# Fitting a minibinder to a halobacterial WYL domain-containing protein

The site on this target, a WYL domain-containing protein from Halobacteria, posed a mixed chemical problem. Aromatic and aliphatic side chains lay beside charged groups and a glycine-rich loop, so a binder had to cover greasy surface without stranding polar atoms away from water.

Target sequence: MTAASREIVASERVHEQYVLDVQITRYVPDGETEPRYRFDAPEHTDIAFDDPEMATLYADIYFAVNGFVEAGTGDRGVPPEVMQAGKDTLAAYLVTQTSINWVASFYGAEPTRIERYISWVREKAEEIRTQVEKSN

Starting 88-residue minibinder: QDDDDDDDEDALVITLPDGESYVFEYDPDDPEDVAVVGKIMQLLIEYAQKNGKLPDGAIRLLDPGEADKKLPKISPEEALQKILALLQ

Nothing here was measured experimentally: all structures and effects on binding were computed predictions. At each step a script made mutations in the baseline, meaning the best design up to that point. Mutations were always in the binder, and target residues are labelled as such.

## The target's methionine and aromatic patches

Step 1 put phenylalanine in place of Tyr26 and alanine in place of Pro64. The modelled interface improved, and this became the baseline. Position 26, on the second strand, lost its contact with target Met83, as did the binder's Met41, while loop position 64 had no steady contact before or after. The contacts did not explain the gain.

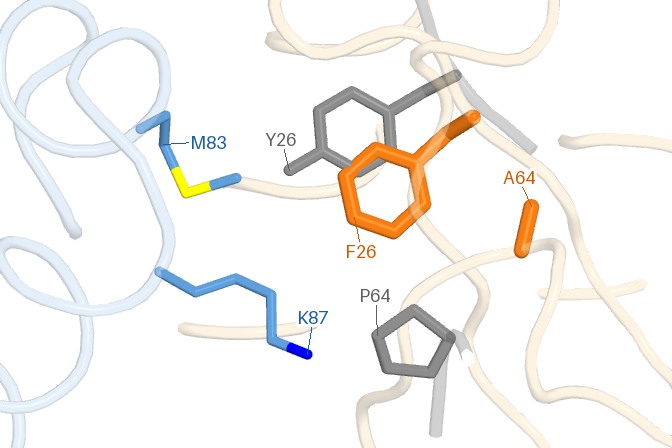
Phenylalanine in place of Tyr26 and alanine in place of Pro64, with old side chains gray, new ones orange, and target Met83 and Lys87 blue. Only one of the repeated predictions is pictured each time, with dashes for its possible hydrogen bonds; only those that persist from model to model count as bonds in the text.

Step 2 tried arginine in place of Pro28 and alanine in place of Val37; the predicted effect was positive, and both were kept. Where the loop proline had grazed the target, arginine lay against target Met83, Gln84 and Gly86, with a backbone hydrogen bond to Gln84. Ala37, on the first helix, drew back from target Met83, while the binder's Phe26 and Met41 settled onto it. Repacking around that methionine may have helped, though neither mutation was tested alone.

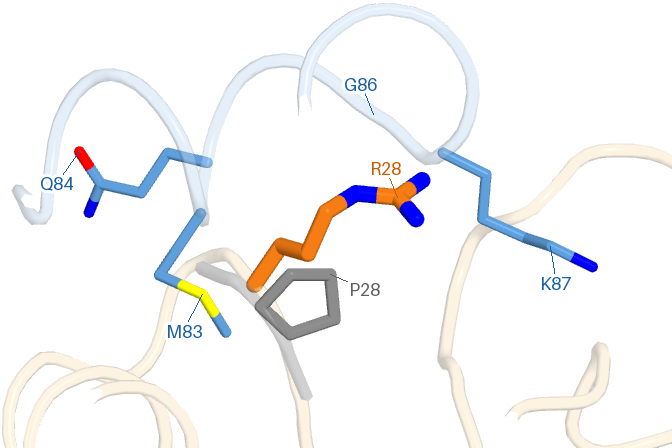
Arginine in place of Pro28, with target Met83, Gln84, Gly86 and Lys87.

With histidine in place of Leu44 and methionine in place of Ile59, step 3 made the modelled interface deteriorate sharply, so the baseline stood. Leu44, on the first helix, had covered target Trp102 and Phe106, but histidine only brushed the tryptophan. Met59 still reached target Phe106, while Arg28 lost its packing against target Gln84. A polar ring probably suited the aromatic patch poorly.

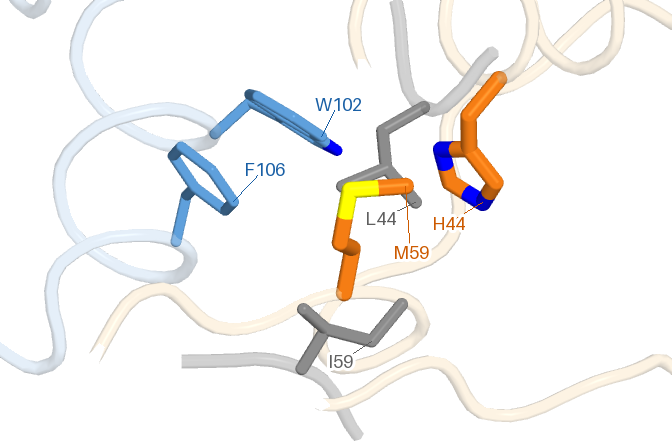
Histidine in place of Leu44 and methionine in place of Ile59, with target Trp102 and Phe106.

## The third strand and surrounding contacts

Step 4 combined isoleucine in place of Val34, lysine in place of Ile45 and glutamate in place of Leu61. The predicted effect was strongly negative. The variant could not be placed reliably, leaving its contacts unknown. In the baseline, Val34 had met target Pro80, Met83 and Gln84; Ile45 had met target Leu94, Gln97 and Thr98; and Leu61 had met target Phe106 and Tyr107. Two new charges at largely nonpolar contacts were the likely problem.

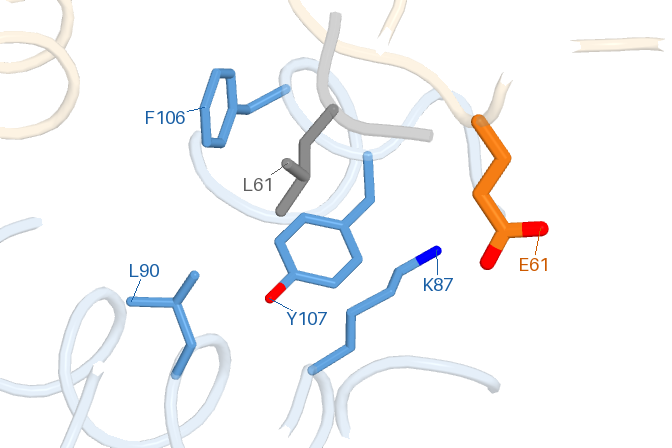
Glutamate in place of Leu61, overlaid on the earlier design's pose, with target Lys87, Leu90, Phe106 and Tyr107.

Step 5 paired histidine in place of Arg60 with glutamate in place of Leu61, and the modelled interface deteriorated severely. Again no trustworthy arrangement emerged. These third-strand residues had hydrogen-bonded to the backbone of target Ser105 and Phe106, respectively. Glu61 was the shared suspect, since burying a carboxylate is costly, but it was never isolated.

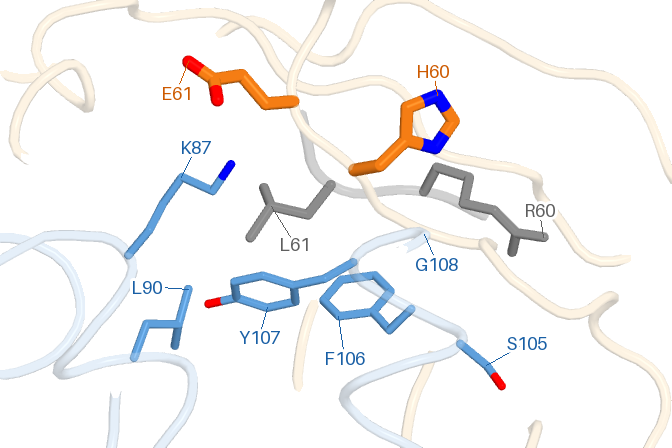
Glutamate in place of Leu61 and histidine in place of Arg60, overlaid on the earlier pose, with target Lys87, Ser105, Phe106 and Tyr107.

In step 6, isoleucine in place of Leu12 and phenylalanine in place of Val34 had a negative predicted effect. Position 12, on the first strand, let go of target Phe106. Phe34 kept target Met83 and Gln84 but lost Pro80, and Arg28 lost its hold on target Gln84. The ring may have been too bulky for the valine's niche.

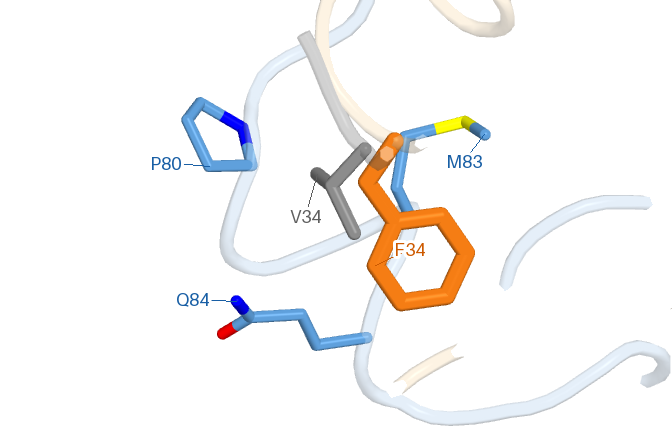
Phenylalanine in place of Val34, with target Pro80, Met83 and Gln84.

Step 7 introduced serine in place of Arg28, phenylalanine in place of Lys53 and valine in place of Arg60. The modelled interface deteriorated. Serine preserved the backbone hydrogen bond to target Gln84 but none of the arginine's packing, and valine gave up the bond to target Ser105. Loop position 53 only skimmed target Trp102 either way. No single mutation could be blamed.

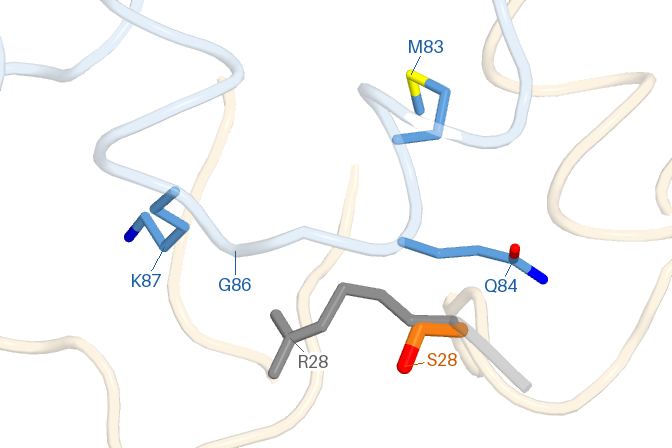
Serine in place of Arg28, with target Met83, Gln84, Gly86 and Lys87.

Isoleucine in place of Leu54 and lysine in place of Arg60 left the modelled interface essentially unchanged in step 8, and neither was adopted. Lysine, another long hydrogen-bond donor, maintained the bond to the backbone of target Ser105. In its loop, Ile54 held target Trp102 while losing Ser105 and Phe106, suggesting that the tryptophan was its more important partner.

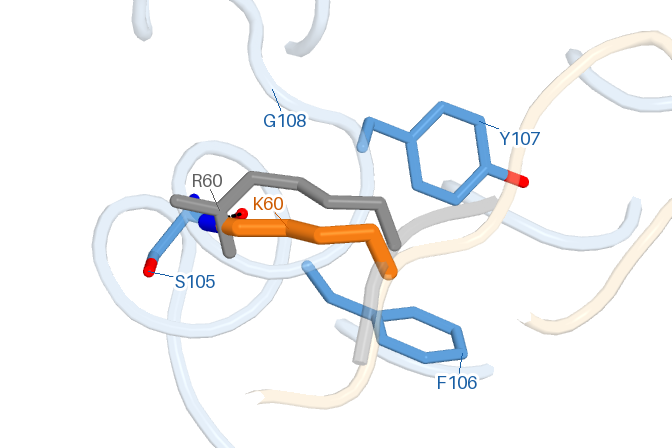
Lysine in place of Arg60, with target Ser105, Phe106, Tyr107 and Gly108.

## The first helix and nearby loops

Step 9 brought phenylalanine in place of Ala48, valine in place of Ile59 and glutamine in place of Arg60. The modelled interface improved, and all three entered the baseline. Ala48 had reached only target Trp102, whereas phenylalanine also covered Thr98. Val59 stayed on target Phe106, and Gln60 dropped the bond to target Ser105, which was evidently dispensable here. Elsewhere, Gln42 gained packing against target Gly72, while Phe26, Arg28 and Leu44 each shed some. The larger surface of Phe48 was a plausible but unproven source of the gain.

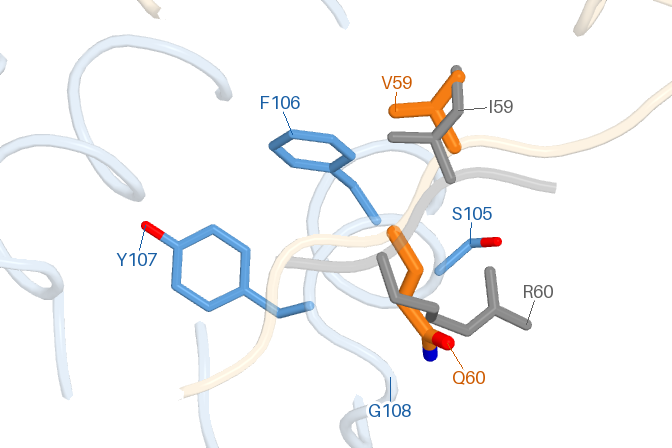
Glutamine in place of Arg60 and valine in place of Ile59, with target Ser105, Phe106, Tyr107 and Gly108.

For step 10, valine in place of Gly38 and leucine in place of Phe48, the predicted effect was strongly negative. Leu48 kept the same partners as phenylalanine. Val38 touched target Met83 but lost the glycine's backbone-to-backbone hydrogen bond with target Val78, and Gln42 no longer rested on target Gly72 and Thr73. Having no side chain probably let glycine bring the helix close to this loop.

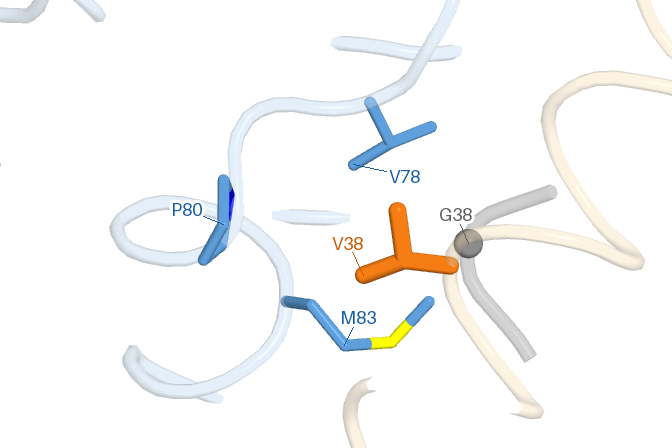
Valine in place of Gly38, with target Val78, Pro80 and Met83.

Step 11 tested serine in place of Arg28 and asparagine in place of Glu46. The predicted effect was roughly neutral, and the baseline was retained. By now Arg28 offered only its backbone bond to target Gln84, which serine also supplied; unlike in step 7, there was no packing to lose. Position 46 remained at the fringe of target Thr73 and Gly74.

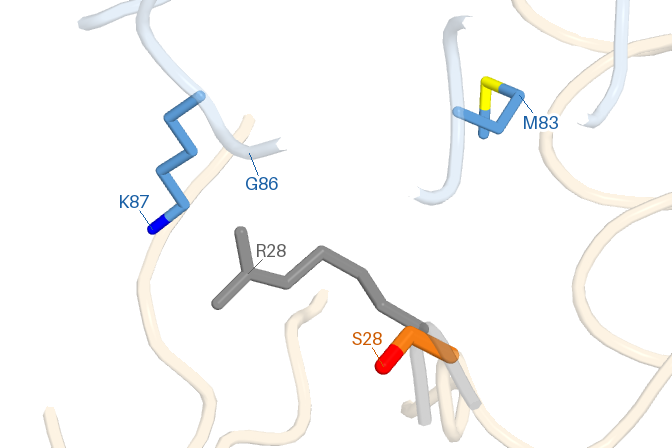
Serine in place of Arg28, with target Met83, Gly86 and Lys87.

Step 12 placed two uncharged residues in the binder, glutamine in place of Asp10 and valine in place of Asp29, and the modelled interface deteriorated greatly. On the first strand, Asp10 had formed a salt bridge with target Lys87 that glutamine could not replace. Loop position 29 hardly met target Gln84 in either form. The binder also shifted on the target, suggesting that the charge pair had helped position it.

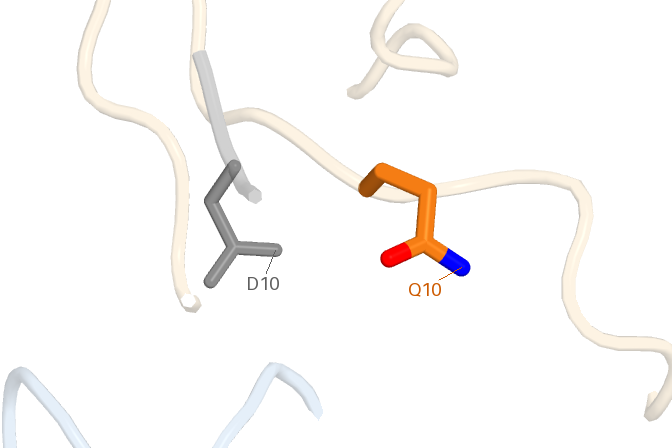
Glutamine in place of Asp10, with the old binder overlaid on the new pose and no target residue near enough to draw.

Step 13 used asparagine in place of Lys39, arginine in place of Leu44 and glutamine in place of Glu46, with a large negative predicted effect. Lys39 had rested against target Asp75, and asparagine lost that contact. Arg44 scarcely reached target Trp102, and Gln46 had no steady partner. Removing a positive charge near an acid and adding one at a hydrophobic contact could both have hurt.

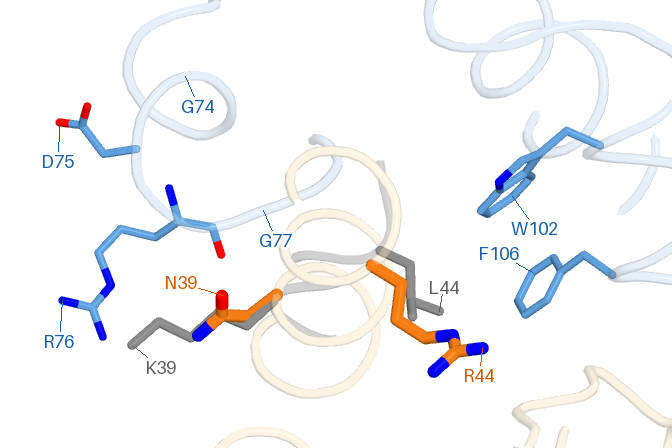
Asparagine in place of Lys39 and arginine in place of Leu44, with target Asp75, Arg76, Trp102 and Phe106.

Leucine in place of Met41, isoleucine in place of Val59 and alanine in place of Leu71 made up step 14. The modelled interface deteriorated. Position 41 still met target Met83, Leu90 and Phe106, position 59 still met that phenylalanine, and loop position 71 stayed out of steady contact. The contacts left this result unexplained.

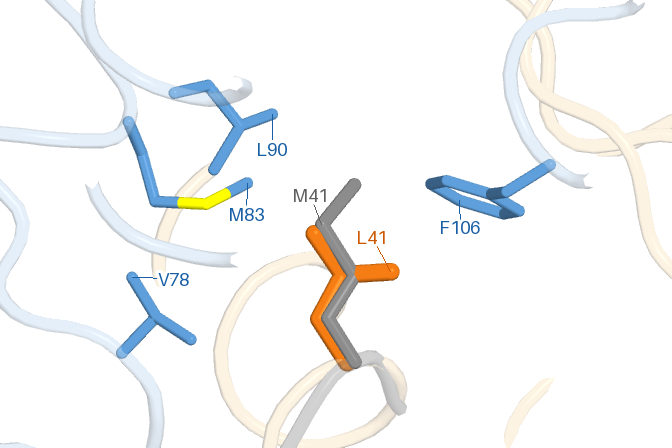
Leucine in place of Met41, with target Val78, Met83, Leu90 and Phe106.

## The target's glycine-rich loop and aromatic helix

In step 15, with histidine in place of Leu12 and glutamate in place of Lys39, the predicted effect was strongly negative. Glu39 traded the contact with target Asp75 for a salt bridge to target Arg76. Meanwhile His12 lost target Phe106, and Gln42 lost its packing against target Gly72 and Thr73. The new charge pair apparently could not repay those losses.

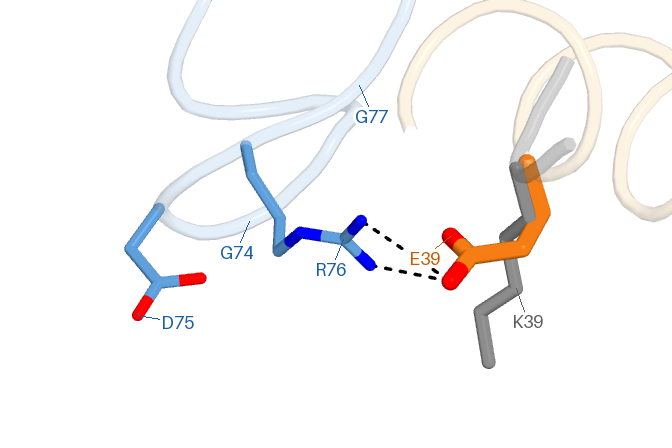
Glutamate in place of Lys39, with target Gly74, Asp75, Arg76 and Gly77.

Step 16 put asparagine in place of Leu54 and methionine in place of Leu61, and the modelled interface deteriorated sharply. Asn54 exchanged packing against target Trp102 for a hydrogen bond to target Ser105. Met61 retained only target Lys87, losing Phe106, Tyr107 and the backbone bond to Phe106. Uncovering the aromatics probably mattered, and position 61 may have needed leucine's shape as well as its hydrophobicity.

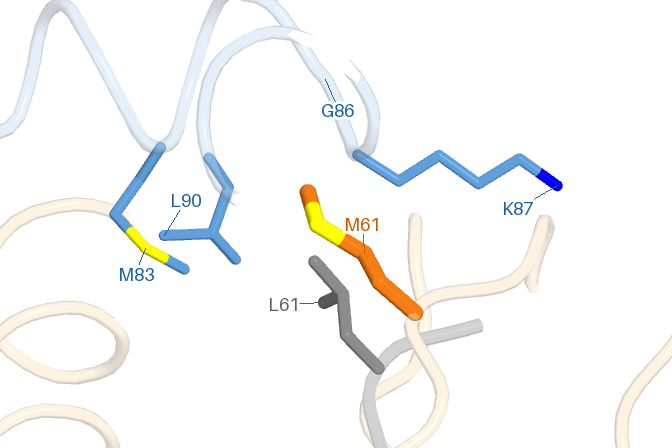
Methionine in place of Leu61, with the old binder overlaid on the new pose, beside target Met83, Gly86, Lys87 and Leu90.

Step 17 combined alanine in place of Lys39, phenylalanine in place of Leu44 and arginine in place of Leu54. The predicted effect was heavily negative. Positions 44 and 54 both stayed on target Trp102, and arginine added a hydrogen bond to target Ser105. However, Ala39 lost target Asp75 and Gln42 again loosened from the loop, hinting at trouble on that side.

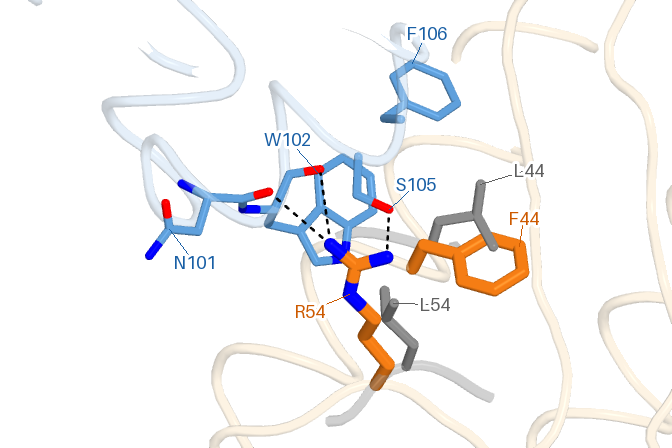
Arginine in place of Leu54 and phenylalanine in place of Leu44, with target Asn101, Trp102, Ser105 and Phe106.

With phenylalanine in place of Leu44, glutamate in place of Gln49 and glutamine in place of Leu54, the modelled interface deteriorated in step 18. Phe44 and Gln54 both lay against target Trp102, the glutamine also hydrogen-bonding to it. Glu49 lost the bond to the backbone of target Gln97, plausibly because a carboxylate lacks the amide's donor hydrogens. The other two mutations may have shared the cost.

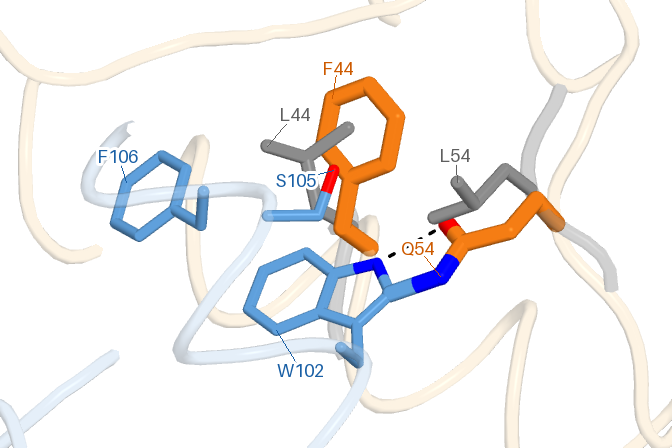
Glutamine in place of Leu54 and phenylalanine in place of Leu44, with target Trp102, Ser105 and Phe106.

Step 19 tried histidine in place of Ala37 and tyrosine in place of Lys39, for a strongly negative predicted effect. Histidine pressed against target Met83, which alanine had only grazed, while Val34 lost that contact. Tyr39 left target Asp75, and Gln42 lost packing against target Gly72 and Thr73, as in every variant that replaced Lys39. The lysine may therefore have helped seat the helix against the loop.

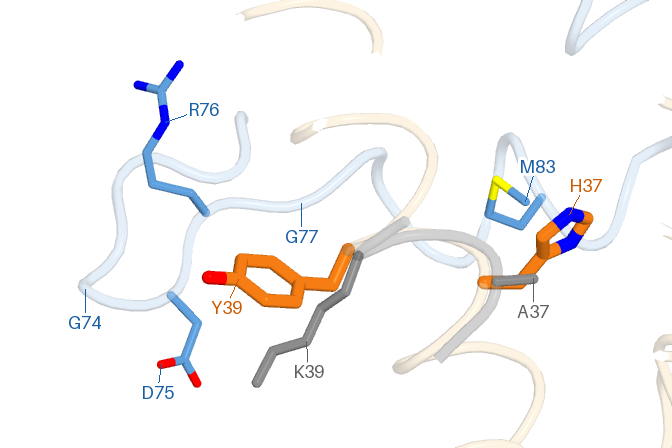
Tyrosine in place of Lys39 and histidine in place of Ala37, with target Asp75, Arg76, Gly77 and Met83.

## The interface as a whole

The best design was the baseline from step 9, carrying Phe26, Arg28, Ala37, Phe48, Val59, Gln60 and Ala64. Its interface was modelled with confidence and was greatly improved over the start.

Final sequence: QDDDDDDDEDALVITLPDGESYVFEFDRDDPEDVAVAGKIMQLLIEYFQKNGKLPDGAVQLLDAGEADKKLPKISPEEALQKILALLQ

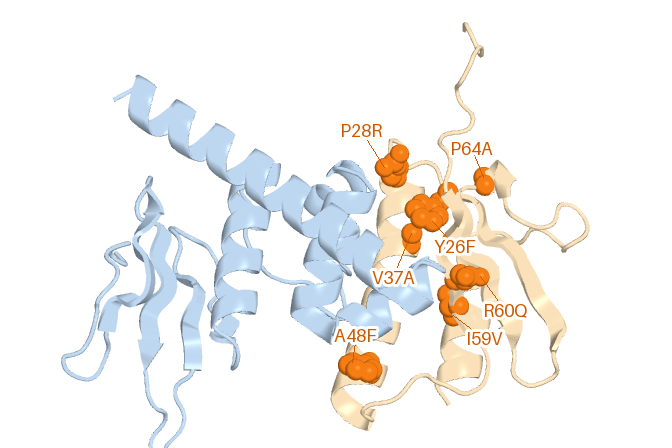
The final complex, with the target pale blue, the binder pale orange and side chains that differ from the start as orange spheres.

The predictions favored a hydrophobic helix face: Val34 and Met41 around target Met83, Ile45 against target Leu94 and Thr98, and Leu44 and Phe48 on target Trp102. Aliphatic side chains at binder positions 12, 54, 59 and 61 completed the cover of the target's aromatics, with Leu61 also pairing its backbone with target Phe106.

Around that core, they favored glycine at 38 for a close approach to target Val78, an acid at 10 to join Asp63 in pairing with target Lys87, and lysine at 39 beside target Asp75. Glutamines at 42 and 49 supplied hydrogen bonds to the target backbone, while positions 28, 46 and 60 allowed some polar alternatives.

Because mutations came in groups, the cautions remained inferences. The predictions argued against bulk at 34 and 38, against charged or polar groups at 12, 44, 45 and 61, and against giving up hydrophobic packing for one new hydrogen bond or salt bridge.